# Designing a nanobody against a bacterial allene oxide cyclase barrel-like protein

An aspartate in a surface loop, a short way along the chain from a phenylalanine, marks the site studied here. The target is a bacterial allene oxide cyclase barrel-like domain-containing protein, possibly just one domain of it. Every structure and outcome below comes from a computer model of the interface, and none from an experiment.

Target sequence: MANETLQTPAQGQICRSMAGLGNYNYAADGRSGVAALAGNLRGGVHFRQIGEFRDLGDGRLEGEFEHMFVTEDGSTLRTRDKSWGVAVPGTDYIVGGAAYTVVEGTGEFQDFKGTFRSWGTFAPKEGKAILRYEGQICRPD

Starting nanobody: EVQLVESGGGLVQTGDSLRLSCAASGSTSLLLIMAWFRQAPGKQRELVARVILESYAYYADFAKVRFTISRDTAKQTVYLQMSSLRPEDTAVYYCAVQSKGKLYWGQGTQVTVSS

Predicted complex (target, then binder):
């Protein structure tokens, strides 16, 4: 017992990896939709647009959304999101991504904070998108 | 600098249809977002509908059933098809576009719906 090492405090966070795919379907209302997710957020999501889209010029678009993720065990994660994209010349496709900032979580997401990101393609004529997401969110230990 | 020219307004009777047009010129790139707003006497200007590219449309509640926004991106022209018009639709209708973060407005076209 006399030679027990004193441990320098470790970083006081527990982190959750975010990685996977989302298959998105936009609602006919032009402002919301749903998705099925694979990976670390396996479950579903409802999202809705906040405010208005902005045309930044040179084919660039940005917008803001709120997502409510619900995982298989009924845990929830609500995010406020900044999205961006570039119109693909000669097509009706937009390629871009989003940053998802945690606002609130329940169950396995309780007390988690941080931002994770996505990247993918939006096909507005078909009302669909496919996104890859990745990153991590953390809570105090 | 983007310039917008609306047309198609006029005096009509309740129940009539009307098609508004707005041509945009002066942009060096494709305009991604085009919209229609309206302003009735004594009221604030309000969104009627907007479209992103050719097909991603959003409508105000009063417009969802009776109005259709569409556009021709090759001509940089946006349309508003208005059906089953009512006296409360009487307003100046404004075309709007965004370009490089700046909002541009047309001069407006008057729509007057008599009973």
């Amino acid at each position: 017992m006399a030679n027990e090492t004193l441990q320098t405090p470790a970083q006081g966070q527990i982190c959750r990896s975010m990685a996977g795919l989302g298959n998105y379907n936009y609602a006919a209302d032009g402002r919301s939709g749903v998705a099925a997710l694979a990976g670390n957020l396996r479950g579903g999501v409802h999202f809705r647009q906040i405010g208005e889209f902005r045309d930044l010029g040179d084919g660039r678009l940005e917008g803001e959304f709120e997502h409510m993720f619900v995982t298989e065990d009924g845990s929830t994660l609500r995010t406020r999101d900044k999205s961006w994209g570039v119109a693909v010349p000669g097509t009706d496709y937009i390629v871009g991504g989003a940053a998802y900032t945690v606002v609130e979580g329940t169950g396995e997401f309780q007390d988690f904070k941080g931002t994770f990101r996505s990247w993918g393609t939006f096909a507005p004529k078909e009302g669909k998108a496919i996104l890859r997401y990745e990153g991590q969110i953390c809570r105090p230990d | 600098e983007v310039q917008l020219v609306e047309s198609g307004g006029g005096l009509v009777q309740t129940g009539d249809s009307l098609r508004l047009s707005c041509a945009a010129s002066g942009s060096t790139s494709l305009l991604l977002i085009m919209a229609w707003f309206r302003q009735a006497p004594g009221k604030q200007r309000e969104l009627v509908a907007r479209v992103i590219l050719e097909s991603y449309a959003y409508y105000a509640d009063f417009a969802k059933v009776r109005f259709t926004i569409s556009r021709d991106t090759a001509k940089q022209t946006v349309y508003l098809q208005m059906s089953s018009l009512r006296p409360e639709d009487t307003a100046v209708y404004y075309c709007a576009v965004q370009s490089k973060g700046k909002l541009y407005w047309g001069q407006g076209t008057q729509v007057t719906v008599s009973s």

Residues are numbered sequentially along each chain, without an antibody numbering scheme. All edits are in the nanobody, whose binding loops are CDR1, CDR2 and CDR3. Each variant is compared with the baseline, the best design so far.

1. What does S99R, a serine-to-arginine edit in CDR3, do? Predicted binding is reduced. Ser99 only grazes target Asp55, and arginine does the same, forming no salt bridge despite its opposite charge. Binder Leu30 gains contact with target Asp58, but binder Ile33 leaves target Arg54 and binder Arg50 loses its hydrogen bond to target Gln49.

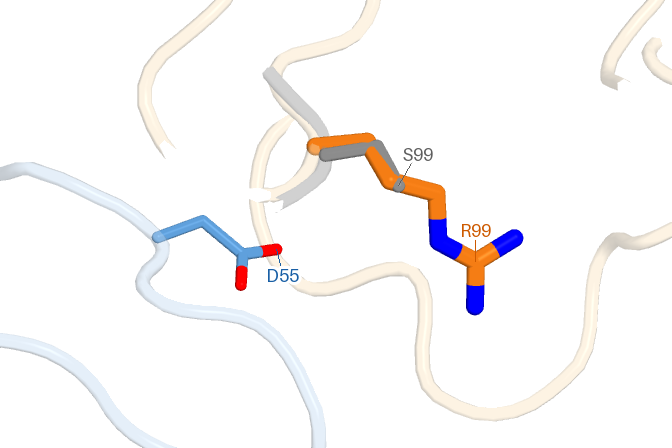
S99R beside target Asp55, with the old side chain in gray, the new one in orange and target residues in blue. Each close-up shows one of several predicted models, with close polar atoms joined by dashes; the text counts only contacts that most of the models share.

2. How does R50H fare in CDR2? It scores far below the baseline, and the model cannot place it reliably. Arg50 hydrogen-bonds to target Gln49 and the Gly30 backbone while resting against target Phe53. Histidine is shorter and mostly uncharged, so it probably cannot span the same partners.

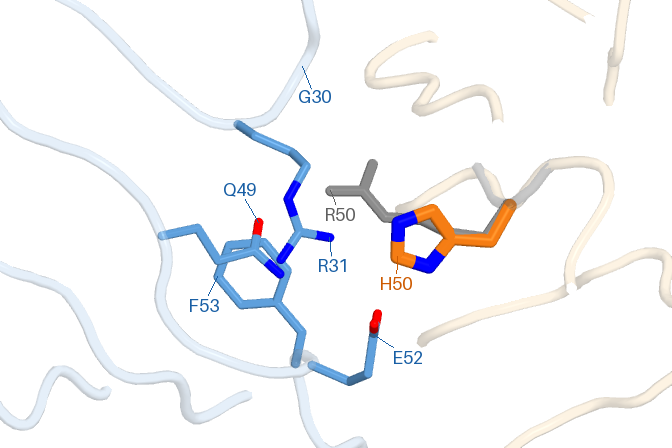
R50H laid onto the earlier design's pose, with target Gly30, Arg31, Gln49, Glu52 and Phe53.

3. What follows from L31V, which shortens a CDR1 side chain? The variant underperforms in silico. Both leucine and valine merely brush target Asp55. Neighboring CDR1 residues gain contacts, but binder Ile33 parts from target Arg54 and binder Gln98 loses its bond to the target Phe53 backbone. Valine's branching near the main chain may shift the loop.

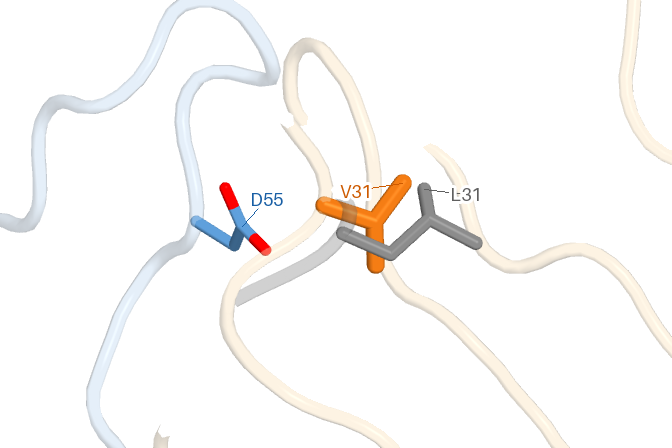
L31V next to target Asp55.

4. Where does Q98Y, an aromatic edit in CDR3, leave the design? Predicted binding is sharply reduced, with no dependable placement on the target. The amide of Gln98 hydrogen-bonds to the backbone of target Phe53 and Asp55. A rigid tyrosine ring cannot copy that arrangement and may crowd this stretch.

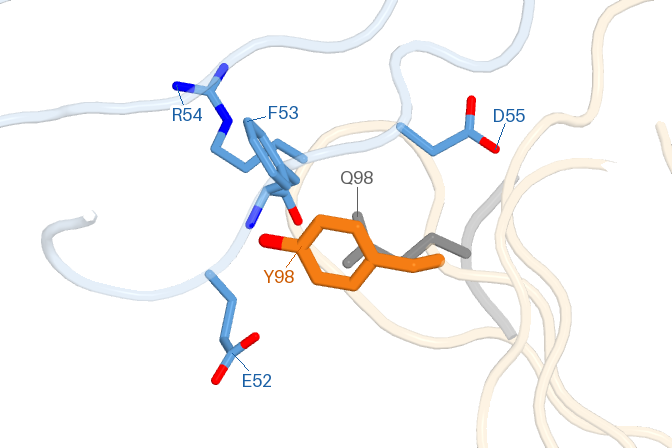
Q98Y with target Glu52, Phe53, Arg54 and Asp55.

5. What happens when Y58S trades a CDR2 ring for a small hydroxyl side chain? Predicted binding is essentially unchanged, so Tyr58 stays. Tyrosine lies against target Arg31. Serine keeps that contact, meets target Gly30 and hydrogen-bonds to the target Asp29 backbone, while binder Arg50 ends up near the like-charged Arg31. The ring appears dispensable.

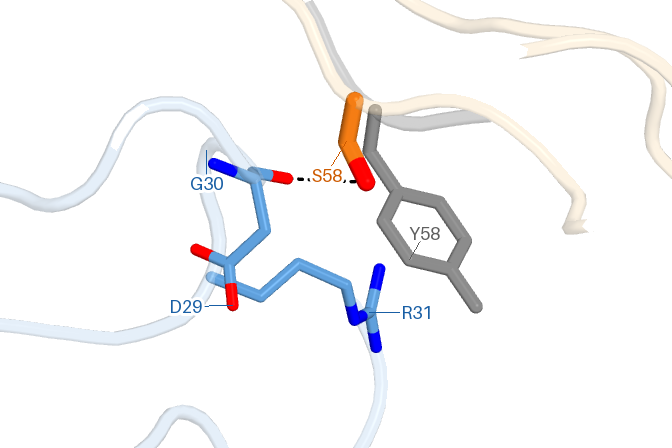
Y58S with target Asp29, Gly30 and Arg31.

6. What is the effect of A57G, which removes a methyl group from CDR2? The variant falls far below the baseline in silico. Ala57 only skims target Ala28, Asp29 and Gly30, and glycine is similarly distant. Binder Arg50, however, gives up target Gly30, Gln49 and Phe53 and nears the like-charged Arg31. New salt bridges, from Arg50 to target Glu52 and from binder Glu54 to target Lys125, do not compensate. Glycine may make the loop too flexible.

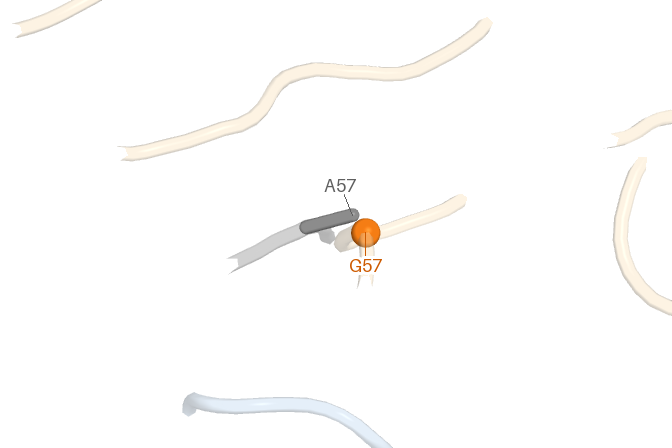
A57G, with no target residue close enough to be drawn.

7. How does A57R, a long charged side chain at the same position, compare? It scores below the baseline. Arginine barely reaches target Asp29 and Gly30. Binder Tyr56 gains target Pro124, but binder Arg50 loses target Gln49 and Phe53. Since both replacements disturb contacts elsewhere, alanine probably helps by supporting the shape of CDR2.

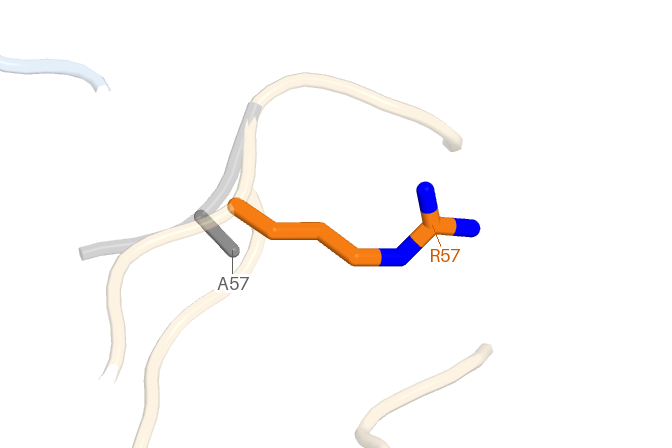
A57R, shown without target residues because none lies near enough.

8. What comes of S55W, which puts a large ring into CDR2? Predicted binding is reduced. Ser55 lightly touches target Pro124 and Lys125, whereas tryptophan presses against both and target Asp92. Binder Tyr56 also gains contacts, but binder Arg50 loses target Gly30, Gln49 and Phe53 and approaches Arg31. The extra bulk seems to buy local contact by displacing the loop.

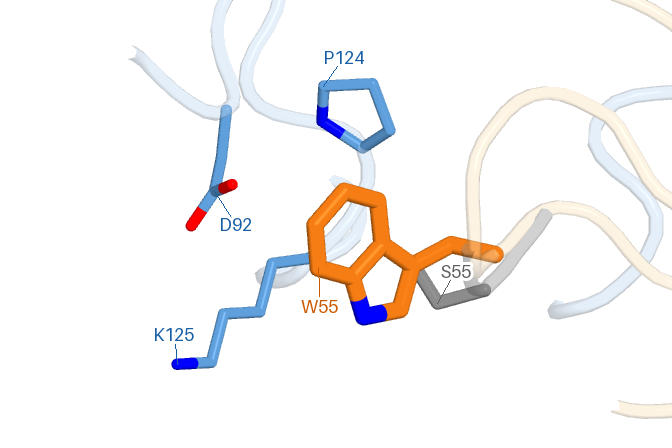
S55W with target Asp92, Pro124 and Lys125.

9. How does lysine do in CDR3, through S99K? It underperforms the baseline in silico. Like serine, it hardly engages target Asp55. Binder Tyr56 picks up target Pro124, but binder Gly101 loses its backbone bond to Asp55 and binder Arg50 leaves target Phe53. Neither positive residue tried here pairs with the aspartate, which suggests that this position is poorly placed for a salt bridge.

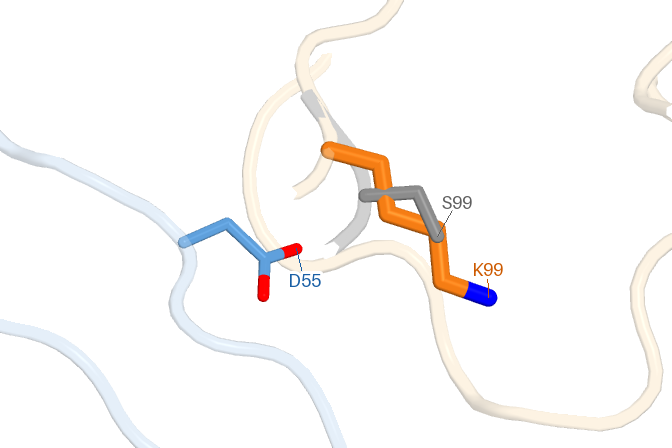
S99K beside target Asp55.

10. What does G101L, which adds a side chain in CDR3, bring? The variant scores far below the baseline, and its placement is uncertain. Gly101 makes a main-chain hydrogen bond with the backbone of target Asp55. Glycine allows close approach and unusual backbone angles, and leucine may prevent either.

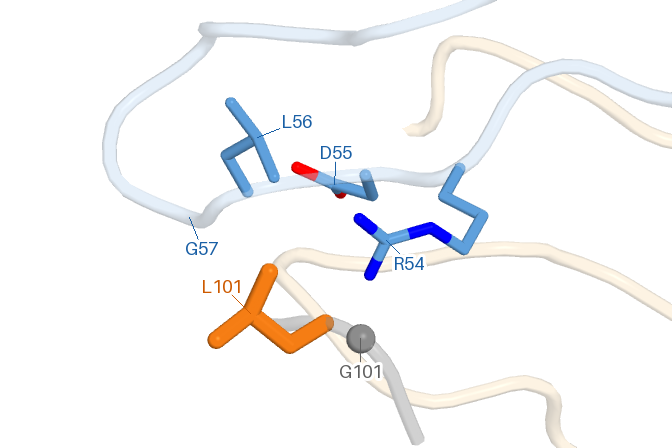
G101L with target Arg54, Asp55, Leu56 and Gly57.

11. What results from I52M, an exchange of hydrophobic residues in CDR2? Predicted binding is improved, and this variant becomes the baseline. Both side chains rest against target Phe53. Binder Leu32 and Leu53 now reach target Ala87, and binder Glu54 meets target Gly90. Flexible, unbranched methionine may let the loops settle more snugly. The gain comes even though binder Ile33 leaves target Arg54 and binder Arg50 loses its bonds to target Gly30 and Gln49, so those losses alone are unlikely to explain the earlier setbacks.

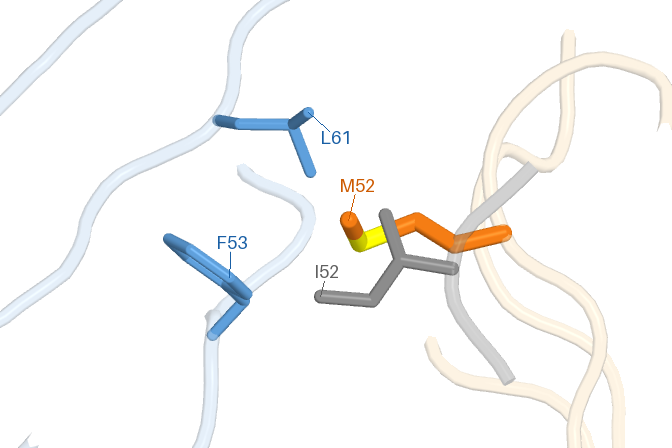
I52M with target Phe53 and Leu61.

12. With Met52 in place, what does the shorter amide of Q98N do? The variant scores about level with the baseline and is not carried forward. Gln98 bonds to the backbone of target Phe53 and Asp55, while asparagine only brushes Asp55. Some hydrophobic contacts also go, but binder Ser29 and Leu30 gain backbone bonds to target Gly57, perhaps offsetting the loss. Given the tyrosine result, avoiding bulk here may matter more than keeping glutamine's bonds.

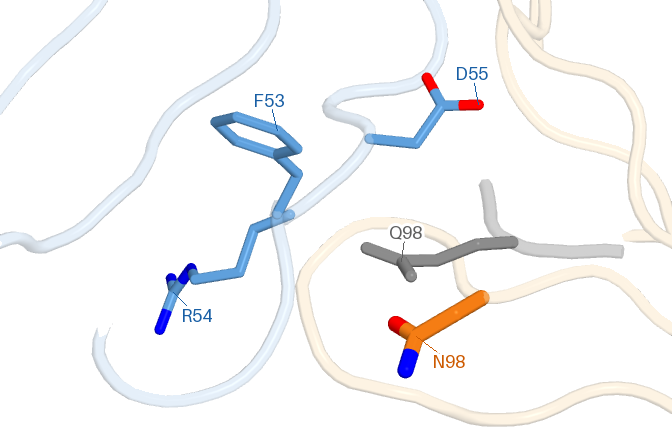
Q98N with target Phe53, Arg54 and Asp55.

13. How does K100Y, from lysine to tyrosine in CDR3, turn out? Predicted binding drops steeply, and the model finds no convincing arrangement. Lys100 binds target Asp55 backbone to backbone, which tyrosine could in principle also do. The contacts leave the cause open, though ring bulk or the lost positive charge near an acidic loop could contribute.

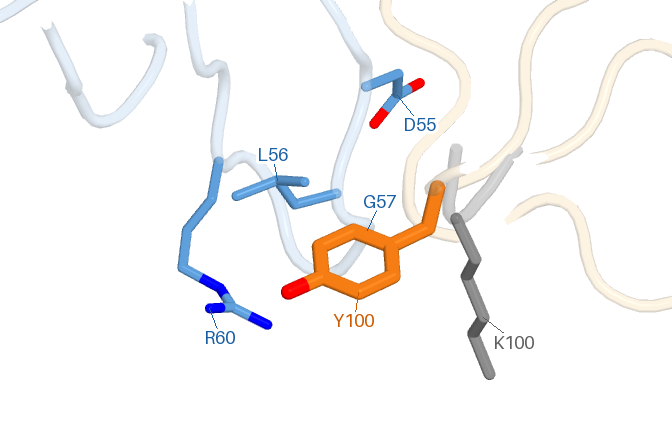
K100Y laid onto the earlier design's pose, with target Asp55, Leu56, Gly57 and Arg60.

14. What about the reverse exchange in CDR2, Y56K? It underperforms by a wide margin in silico and cannot be positioned with confidence. Tyr56 lies against target Pro124 and Lys125, and its backbone bonds to target Asp92. Lysine lacks the flat ring that suits proline and probably brings an unwelcome positive charge near Lys125.

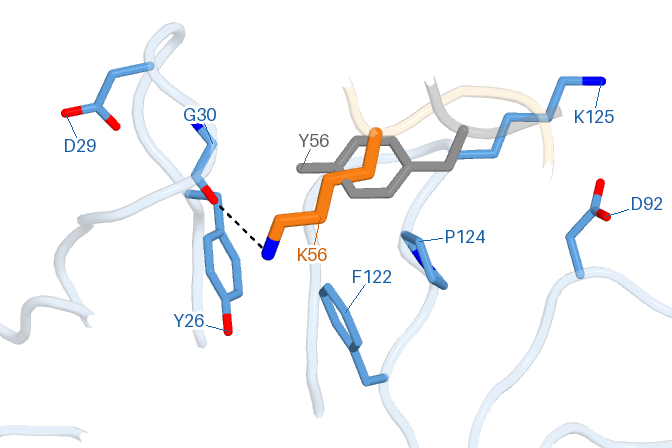
Y56K with target Tyr26, Asp29, Gly30, Asp92, Phe122, Pro124 and Lys125.

15. What does the same exchange do two residues along, in Y58K? The variant outperforms the baseline in silico and replaces it. In the Met52 design, Tyr58 only grazes target Asp29, whereas lysine hydrogen-bonds to that residue's backbone. Binder Tyr56 loses its backbone bond to target Asp92. Serine reached the Asp29 backbone without a gain, albeit on the earlier baseline, so lysine's length or charge may also help.

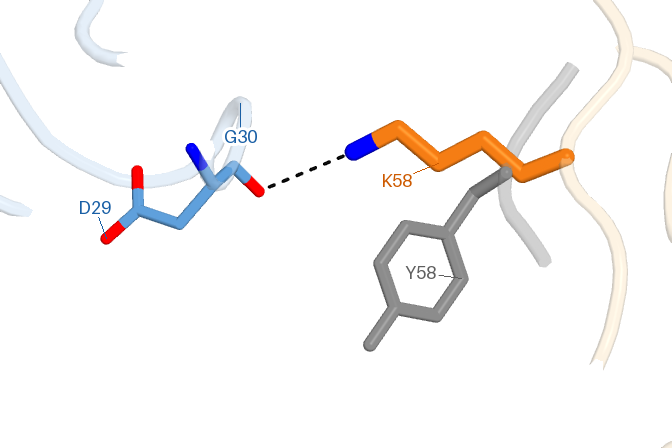
Y58K with target Asp29 and Gly30.

The best design overall carries I52M and Y58K. It scores above the starting nanobody, and its predicted interface is moderately confident.

Final nanobody: EVQLVESGGGLVQTGDSLRLSCAASGSTSLLLIMAWFRQAPGKQRELVARVMLESYAKYADFAKVRFTISRDTAKQTVYLQMSSLRPEDTAVYYCAVQSKGKLYWGQGTQVTVSS

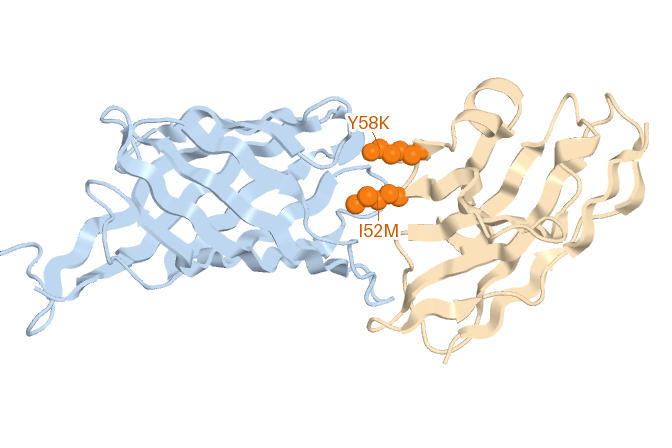
The whole final complex, with the target in pale blue, the binder in pale orange and the side chains that differ from the start as orange spheres.

For this target, the predictions favor main-chain hydrogen bonds along the loop from Asp55 to Gly59, supplied by binder Ser29, Leu30, Leu32, Ile33 and Lys100. Hydrophobic side chains complete that grip: binder Leu32 and Ile33 cover target Leu61, and binder Leu53 meets target Ile94.

In CDR2, the predictions favor flexible methionine at 52 against target Phe53, a small serine at 55 that bonds to target Asp92 and Lys125, a ring at 56 against target Pro124, and lysine at 58 reaching the target Asp29 backbone. They also favor keeping binder Arg50, Leu31, Ala57 and Gly101, although these make little or no direct contact in the final model.

The predictions argue against tyrosine at binder positions 98 and 100, tryptophan at 55, and long positive side chains at 56, 57 and 99. Most were tested only once or twice, but they suggest that added bulk or a nearby opposite charge helps little unless the surrounding loop still fits.